# Mutational analysis of a minibinder against a Sphingomonadales sigma subunit

Target, DNA-directed RNA polymerase subunit sigma (possibly a single domain): MDEVERRLASLLPRLRRFAHGLARSGPDADDLVQAAAERMLKARDQWQPGTHFEAWAYRVVRNLWIDTARSRQRREAVHAPEEQGMQVGVAGDAEARVELSYLMRALDRLPDEQREAVVLVMIEGKSYAEAAEVLEVPMGTLTSRLVRGRQALMAAVEA

Starting minibinder, 90 residues: MTKEEVNREIDSIFAEAIKLALKAAEKGKSKDEVMKNFKGLLKLAKELDEEFIKAEEKDDEESYEKFEEKFEEKYEDAKDKIEDFRELVE

Predicted starting complex, target first:
Amino acid sequence: MDEVERRLASLLPRLRRFAHGLARSGPDADDLVQAAAERMLKARDQWQPGTHFEAWAYRVVRNLWIDTARSRQRREAVHAPEEQGMQVGVAGDAEARVELSYLMRALDRLPDEQREAVVLVMIEGKSYAEAAEVLEVPMGTLTSRLVRGRQALMAAVEA
Amino acid sequence: MTKEEVNREIDSIFAEAIKLALKAAEKGKSKDEVMKNFKGLLKLAKELDEEFIKAEEKDDEESYEKFEEKFEEKYEDAKDKIEDFRELVE
């Protein structure tokens, strides 16, 4: 197992959690992580040793999510709104997830840019500098997205 | 306190509330207790956010001093609520 494979394997649980914060369903999140892992292994020469491997990995997941969101938007424009993935996928875990559906719905209601900032900093625990690096935006852009994102999240939870 | 410091502390309250709520869901804890604690923490963070914006709009020493007093009270309250929530989850 080469260095990229080793680092990716150790990072997968966190990438999975990140994907669940972005995607609207568990199966979509699992597909996202699988696609990201495949892309990273194919592009392993593009990662430069001595740079932030985690930032690169999170960026691959984020960029695939953006591509998926564009495809989903096109399908919704052609068809009636589809139900979000499986509402009740796993019996025991599904009940626990349903109890927190308000949080997941609130995250889904955030604009994509605000949601990705909130997930990186407040769920994944990235520093502002690390999150700005993943998103490839200036620090000021990140902090304003976080301010607007937490305000939007609170409003969505209260509704 | 600087604007950056205020935002970091408010973000910290949000982050901890979210982490505990997600952990509680993985453990199958009661929805009513989890959501009560989660929303209570988010409400405290929202109140701090709003008070800081008001202080920034006035932009005078008295307004920032008033904000810092409220921040200390609400932040201590938030820490207590976070510990209560953590005990519920763990």

The binder's first two helices lay across a largely helical site. Binder F14, I18, F38 and L42 covered a hydrophobic patch comprising target L103, M122, I123, M154 and V157. Beside it, binder D11 and D49 formed salt bridges with target R150, and D11 hydrogen-bonded to target Y128. Throughout, residues numbered above 90 belong to the target, and all others to the binder.

All structures and binding effects were computed, so they are plausible estimates rather than measurements. Each variant was compared with the baseline, the best design up to that point.

## R8->E/L42->I

R8->E/L42->I was predicted to improve binding and became the baseline. In helix 1, R8 had only packed against target Y128, whereas E8 also hydrogen-bonded with it, including to its backbone. In helix 2, I42 kept the contact with M154 and added V157. The pose shifted, bringing N7 against Y128 and T143. Either mutation could have supplied the gain.

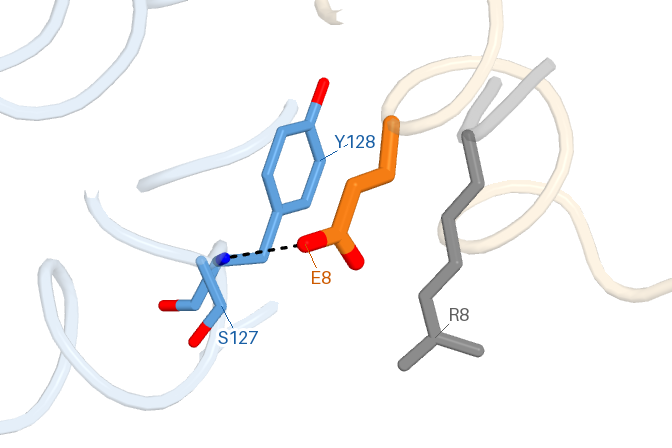
R8->E beside target S127 and Y128, with the old side chain gray, the new one orange and target residues blue. These views use one predicted model apiece and draw its polar contacts as dashes; the text follows the consensus of the predictions, so the two can differ.

## K31->E/I42->V

Predicted affinity was lower for K31->E/I42->V, which was not kept. K31, in helix 2, had rested against target E95 and A96, while E31 lay against E99. Placing a carboxylate on this acidic stretch probably introduced repulsion. V42 still touched M154 and V157, although its smaller side chain may have packed less fully.

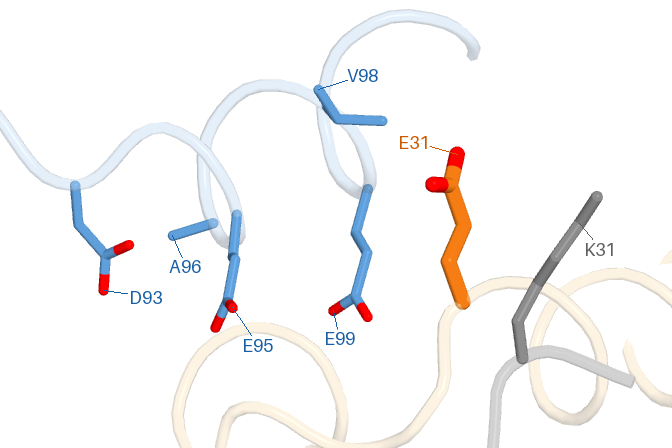
K31->E near target D93, E95, A96, V98 and E99.

## N7->F/D49->E

N7->F/D49->E was expected to reduce affinity and was dropped. F7 retained the packing on target Y128, T143 and V147 but could not replace the asparagine's hydrogen bond to R150. The longer E49 preserved the R150 salt bridge while losing the hydrogen bond to Q151 and contact with M154. Short polar side chains appeared to suit this region better.

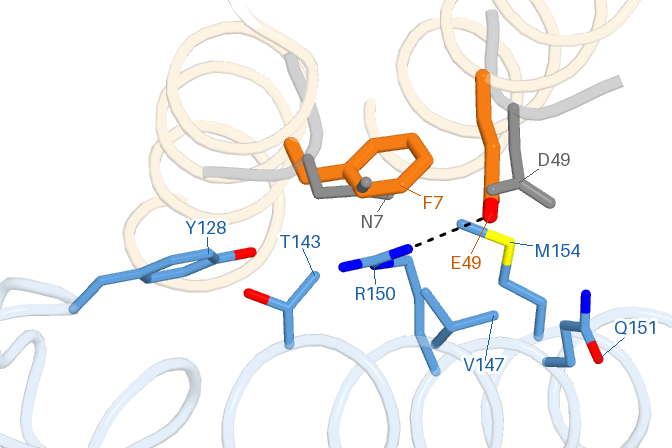
N7->F/D49->E with target Y128, T143, V147, R150, Q151 and M154.

## A15->F/A25->L

A15->F/A25->L was expected to enhance affinity, and both mutations were carried forward. Along helix 1, A15 had reached only target M122, whereas F15 extended over I123, E124 and G125 as well. A25 had grazed R97 and L100, while L25 packed against A96 and E99. The larger side chains plausibly buried more surface, though their contributions were not separated.

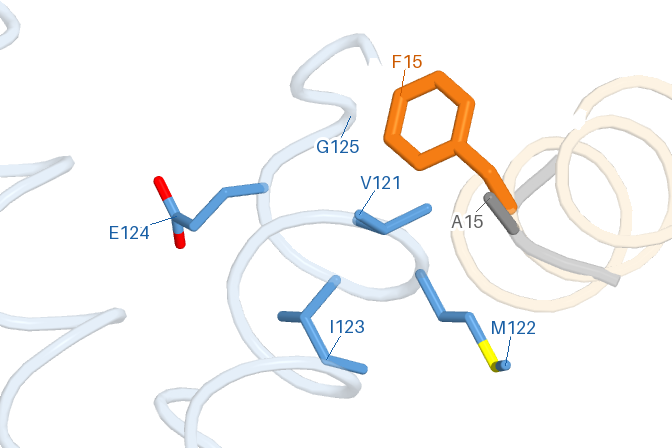
A15->F beside target residues V121 through G125.

## E8->I/I53->S

E8->I/I53->S was predicted to impair binding severely, so the baseline stood. I8 still packed against target Y128 but lost the glutamate's hydrogen bonding, and N7 left Y128 as the pose shifted. Position 53, in helix 2, gave up only a marginal contact with Q151. Weaker anchoring at Y128 was one likely cause, though serine could also have destabilized the binder.

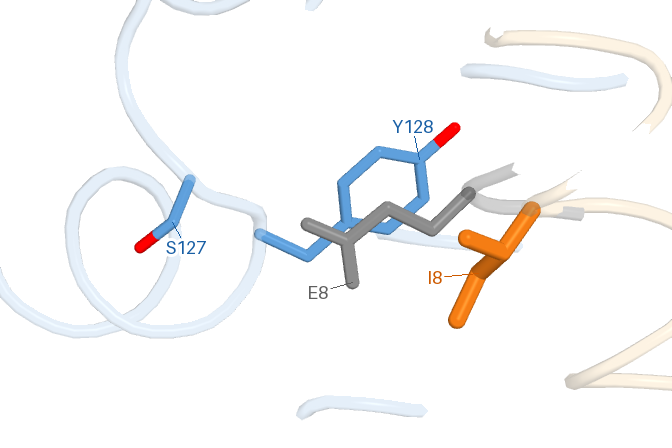
E8->I next to target S127 and Y128.

## L22->Q/M35->F

Predicted affinity was essentially unchanged by L22->Q/M35->F, and the variant was not adopted. Q22, in helix 1, touched target L100 just as leucine had. In helix 2, F35 exchanged methionine's contacts with L100 and Y102 for one with E99. These positions seemed tolerant, unless their effects cancelled.

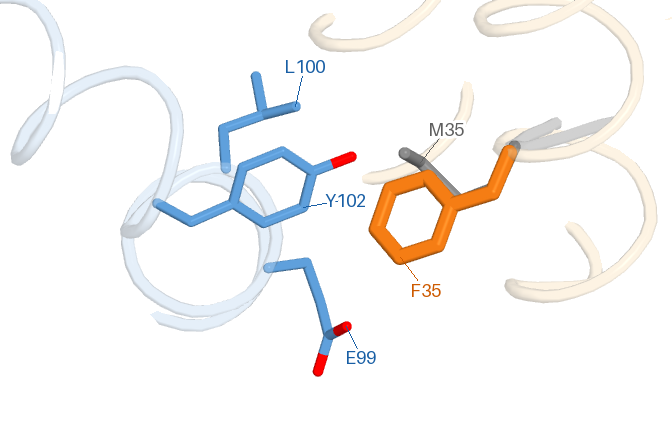
M35->F near target E99, L100 and Y102.

## A45->S/I53->Q

Predicted affinity fell sharply with A45->S/I53->Q, which was discarded. Both helix 2 positions only brushed the target before and after, 45 at M154 and 53 at Q151, so their own contacts did not explain the result. Elsewhere, F14 lost target M122 and F15 lost I123. The polar substitutions may have disturbed packing between the binder's helices.

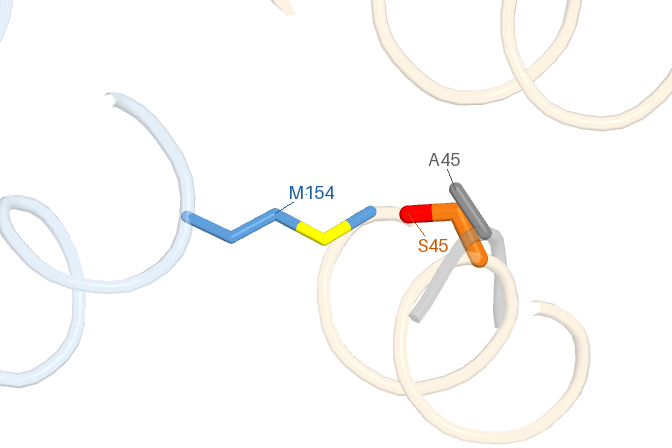
A45->S beside target M154.

## D11->E/F15->L

D11->E/F15->L was expected to hurt binding badly and was rejected. No reliable bound arrangement emerged, leaving the new contacts unknown. D11 had bridged target Y128 and R150, and F15 had covered M122 through G125. An extra methylene may have misplaced the carboxylate, while leucine offered less surface than the ring.

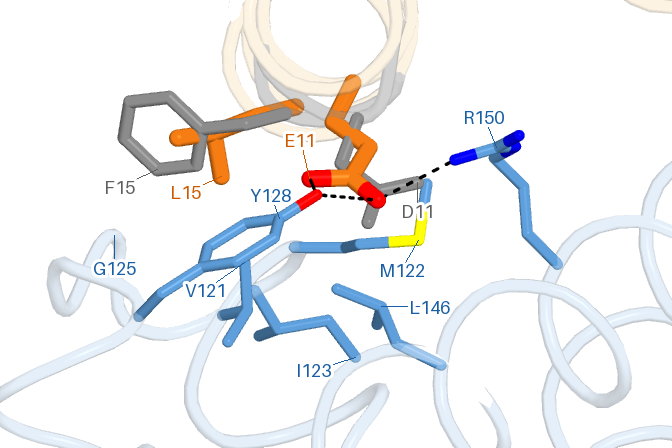
D11->E/F15->L with target V121, M122, I123, G125, Y128, L146 and R150.

## F15->G/I42->M/L48->S

F15->G/I42->M/L48->S was predicted to impair binding greatly and was set aside. G15 scarcely reached target M122, leaving the surface under the ring uncovered, and M42 lost the contact with V157. Position 48 made no consistent target contact as either residue. Lost hydrophobic packing probably combined with glycine's poor helix propensity.

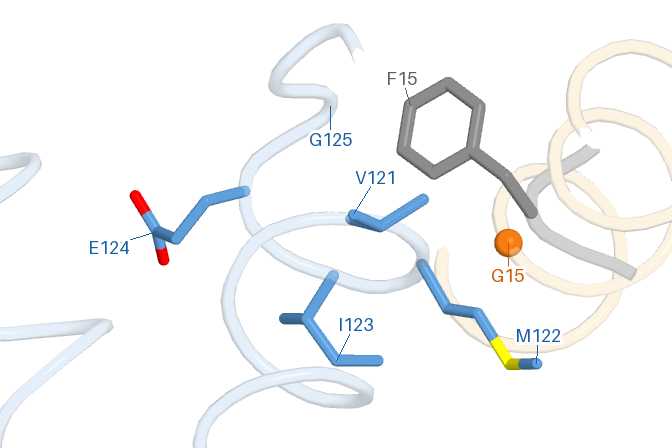
F15->G alongside target residues V121 through G125.

## I18->P/K31->V/D49->S

Predicted affinity was far lower for I18->P/K31->V/D49->S, and the baseline remained. The variant could not be placed on the target with confidence. Previously, I18 had touched target I123, K31 had lain against E95 and E99, and D49 had engaged R150, Q151 and M154. Proline could have distorted helix 1, and serine could not form the R150 salt bridge.

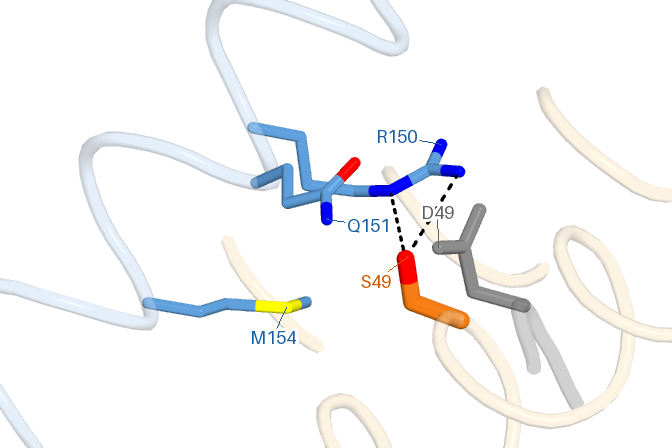
D49->S near target R150, Q151 and M154.

## E8->R/I53->V

E8->R/I53->V was expected to reduce affinity substantially and was not retained. The restored arginine packed on target Y128 without hydrogen bonding, and the pose shifted, again separating N7 from Y128. V53 lost the faint contact with Q151. This supported a preference for glutamate at position 8, but every variant that replaced E8 also replaced I53, so the causes remained entangled.

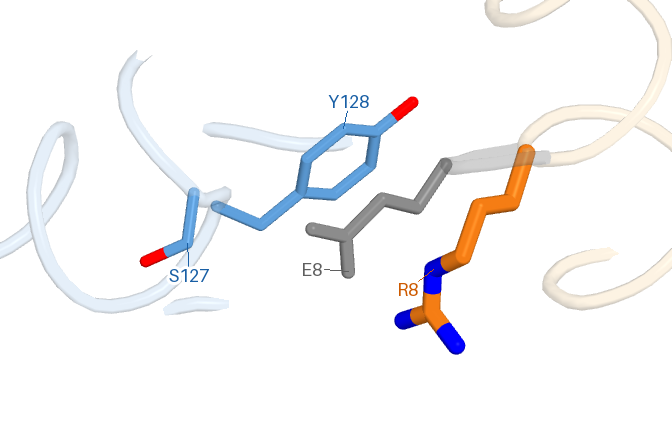
E8->R next to target S127 and Y128.

## F14->M/M35->N/E50->R

F14->M/M35->N/E50->R was predicted to improve binding and became the new baseline. In helix 1, M14 kept the ring's contacts with target M122, R150 and M154 but not L153. N35 traded packing on L100 and Y102 for hydrogen bonds to the backbone of R97 and E99. Position 50, in helix 2, remained without a lasting target contact. I18 also gained L100. The new hydrogen bonds or methionine's flexibility may have helped, but neither was tested alone.

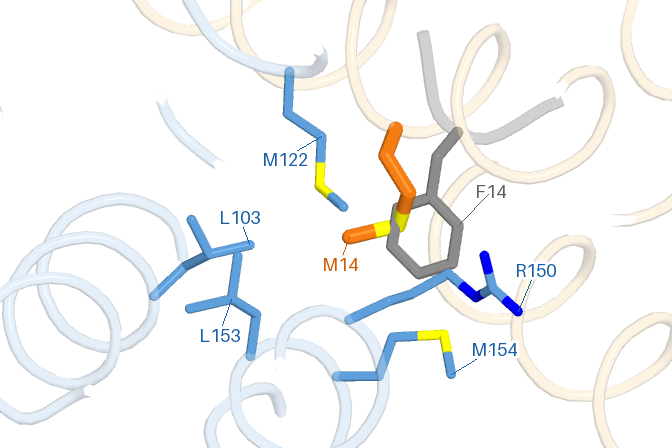
F14->M among target L103, M122, R150, L153 and M154.

## K31->H/F38->Y

Predicted affinity was much lower with K31->H/F38->Y, which was abandoned. H31 kept the contact with target V98 and added E95. Y38, in helix 2, still met E99 and L100 but lost L103 and V157. Its hydroxyl was probably poorly accommodated on this nonpolar surface, although a contribution from H31 could not be excluded.

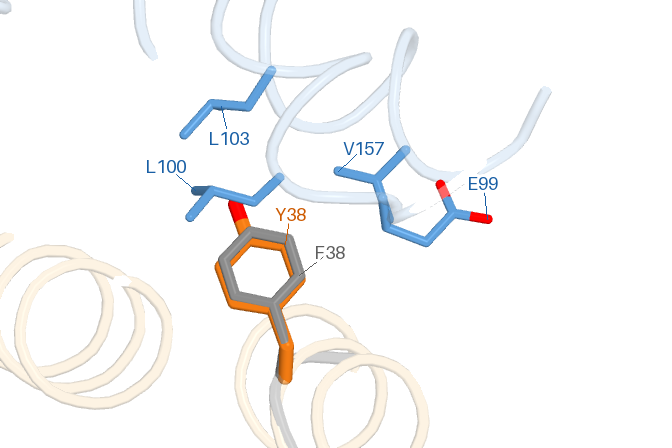
F38->Y with target E99, L100, L103 and V157.

## F38->M/K46->R

F38->M/K46->R was expected to hurt binding considerably and was not carried forward. M38 left the phenylalanine's site and touched only target Y102. In helix 2, K46 had hydrogen-bonded to the backbone of M154, V157 and A159, whereas R46 merely packed against M154 and E158. Lysine's compact amine may have fitted the carbonyls at this helix end better than a guanidinium group.

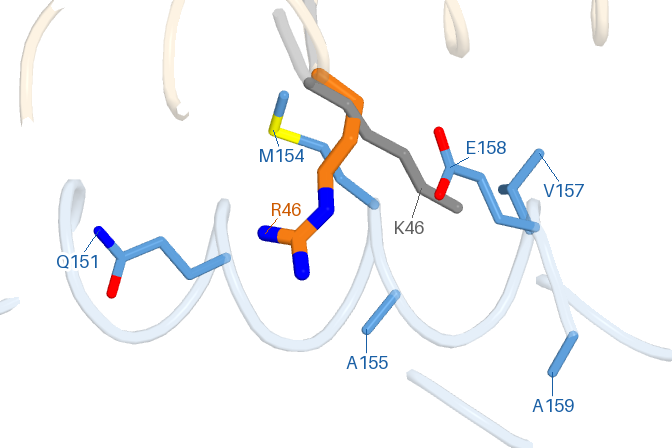
K46->R beside target Q151, M154, A155, V157, E158 and A159.

## I10->V/D11->E

I10->V/D11->E was predicted to impair binding markedly, leaving the baseline in place. The binder adopted a different pose, in which V10 no longer packed on target R150. E11 only skimmed R150 and M154, losing the salt bridge and the hydrogen bond to Y128. Together with the earlier D11->E variant, this suggested that side-chain length mattered as well as charge.

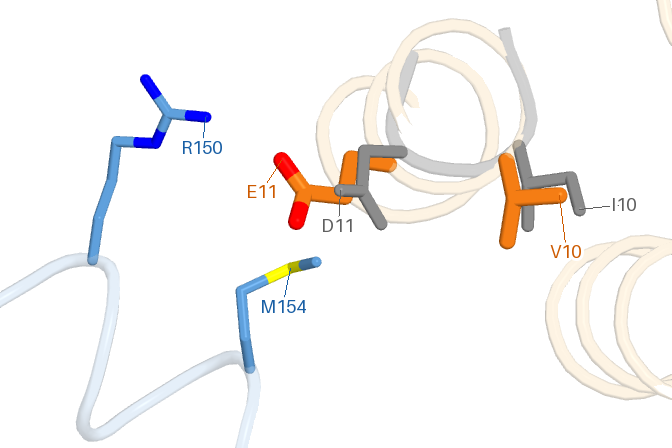
I10->V/D11->E near target R150 and M154, with the old binder superposed on the new pose.

## E4->Y/A45->I

E4->Y/A45->I was expected to have little net effect on affinity and was not kept. Near the start of helix 1, Y4 added target G140 to the existing contacts with M139 and T143. I45 packed against M154, which alanine had hardly reached. However, M14 lost M154, N7 lost V147 and D11 lost M122, possibly offsetting the gains.

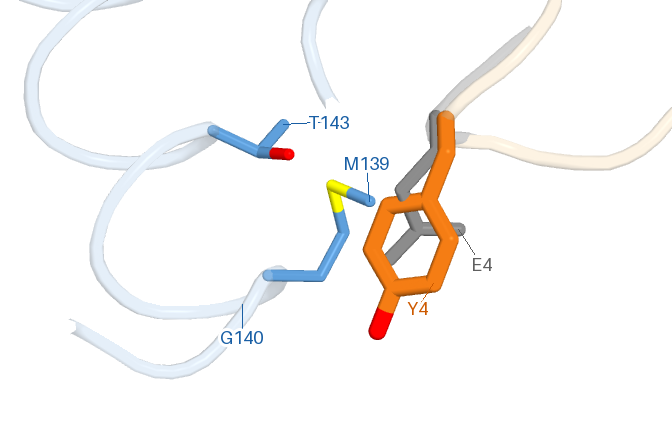
E4->Y near target M139, G140 and T143.

## I18->A/D49->P

Predicted affinity dropped steeply for I18->A/D49->P, which was rejected. No dependable pose was obtained. Alanine was presumably too small to replace I18 against target L100, L103 and I123. Proline removed the carboxylate that had engaged R150 and Q151, and may have kinked helix 2.

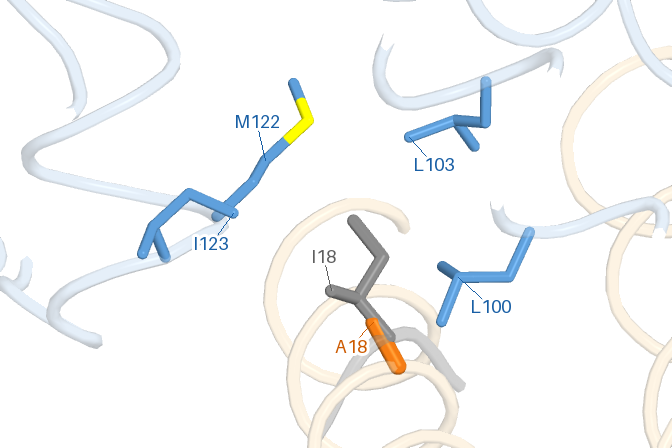
I18->A with target L100, L103, M122 and I123, with the variant superposed on the earlier design's pose.

## Final design and target preferences

The best design carried R8->E/F14->M/A15->F/A25->L/M35->N/L42->I/E50->R. Its predicted affinity was far higher than that of the starting binder, and its interface was modelled with confidence.

Final sequence: MTKEEVNEEIDSIMFEAIKLALKALEKGKSKDEVNKNFKGLIKLAKELDREFIKAEEKDDEESYEKFEEKFEEKYEDAKDKIEDFRELVE

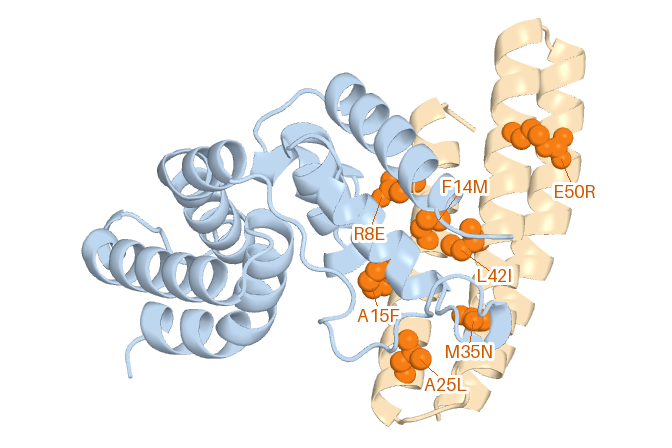
The final complex, with the target pale blue, the binder pale orange and side chains that differ from the start as orange spheres.

Because mutations were always combined, the preferences at individual positions were inferred. The predictions favored short polar side chains around target R150 and Y128: asparagine at binder position 7 and aspartate at 11 and 49, with glutamate at 8 bonding to the Y128 backbone. On the hydrophobic patch they favored M14 and F15 over target M122, I18 against L100, L103 and I123, F38 against L103 and V157, and I42 against M154 and V157. At the edges, binder N35 and K46 supplied hydrogen bonds to the target backbone.

The predictions argued against lengthening D11 or D49, shrinking F15 or I18, replacing F38 with tyrosine or methionine, placing an acid at 31, and putting proline in either helix. They also favored keeping I53, despite its minimal target contact. Binder positions 4, 22 and 35 appeared more tolerant, and added bulk at 4 and 45 brought no predicted benefit.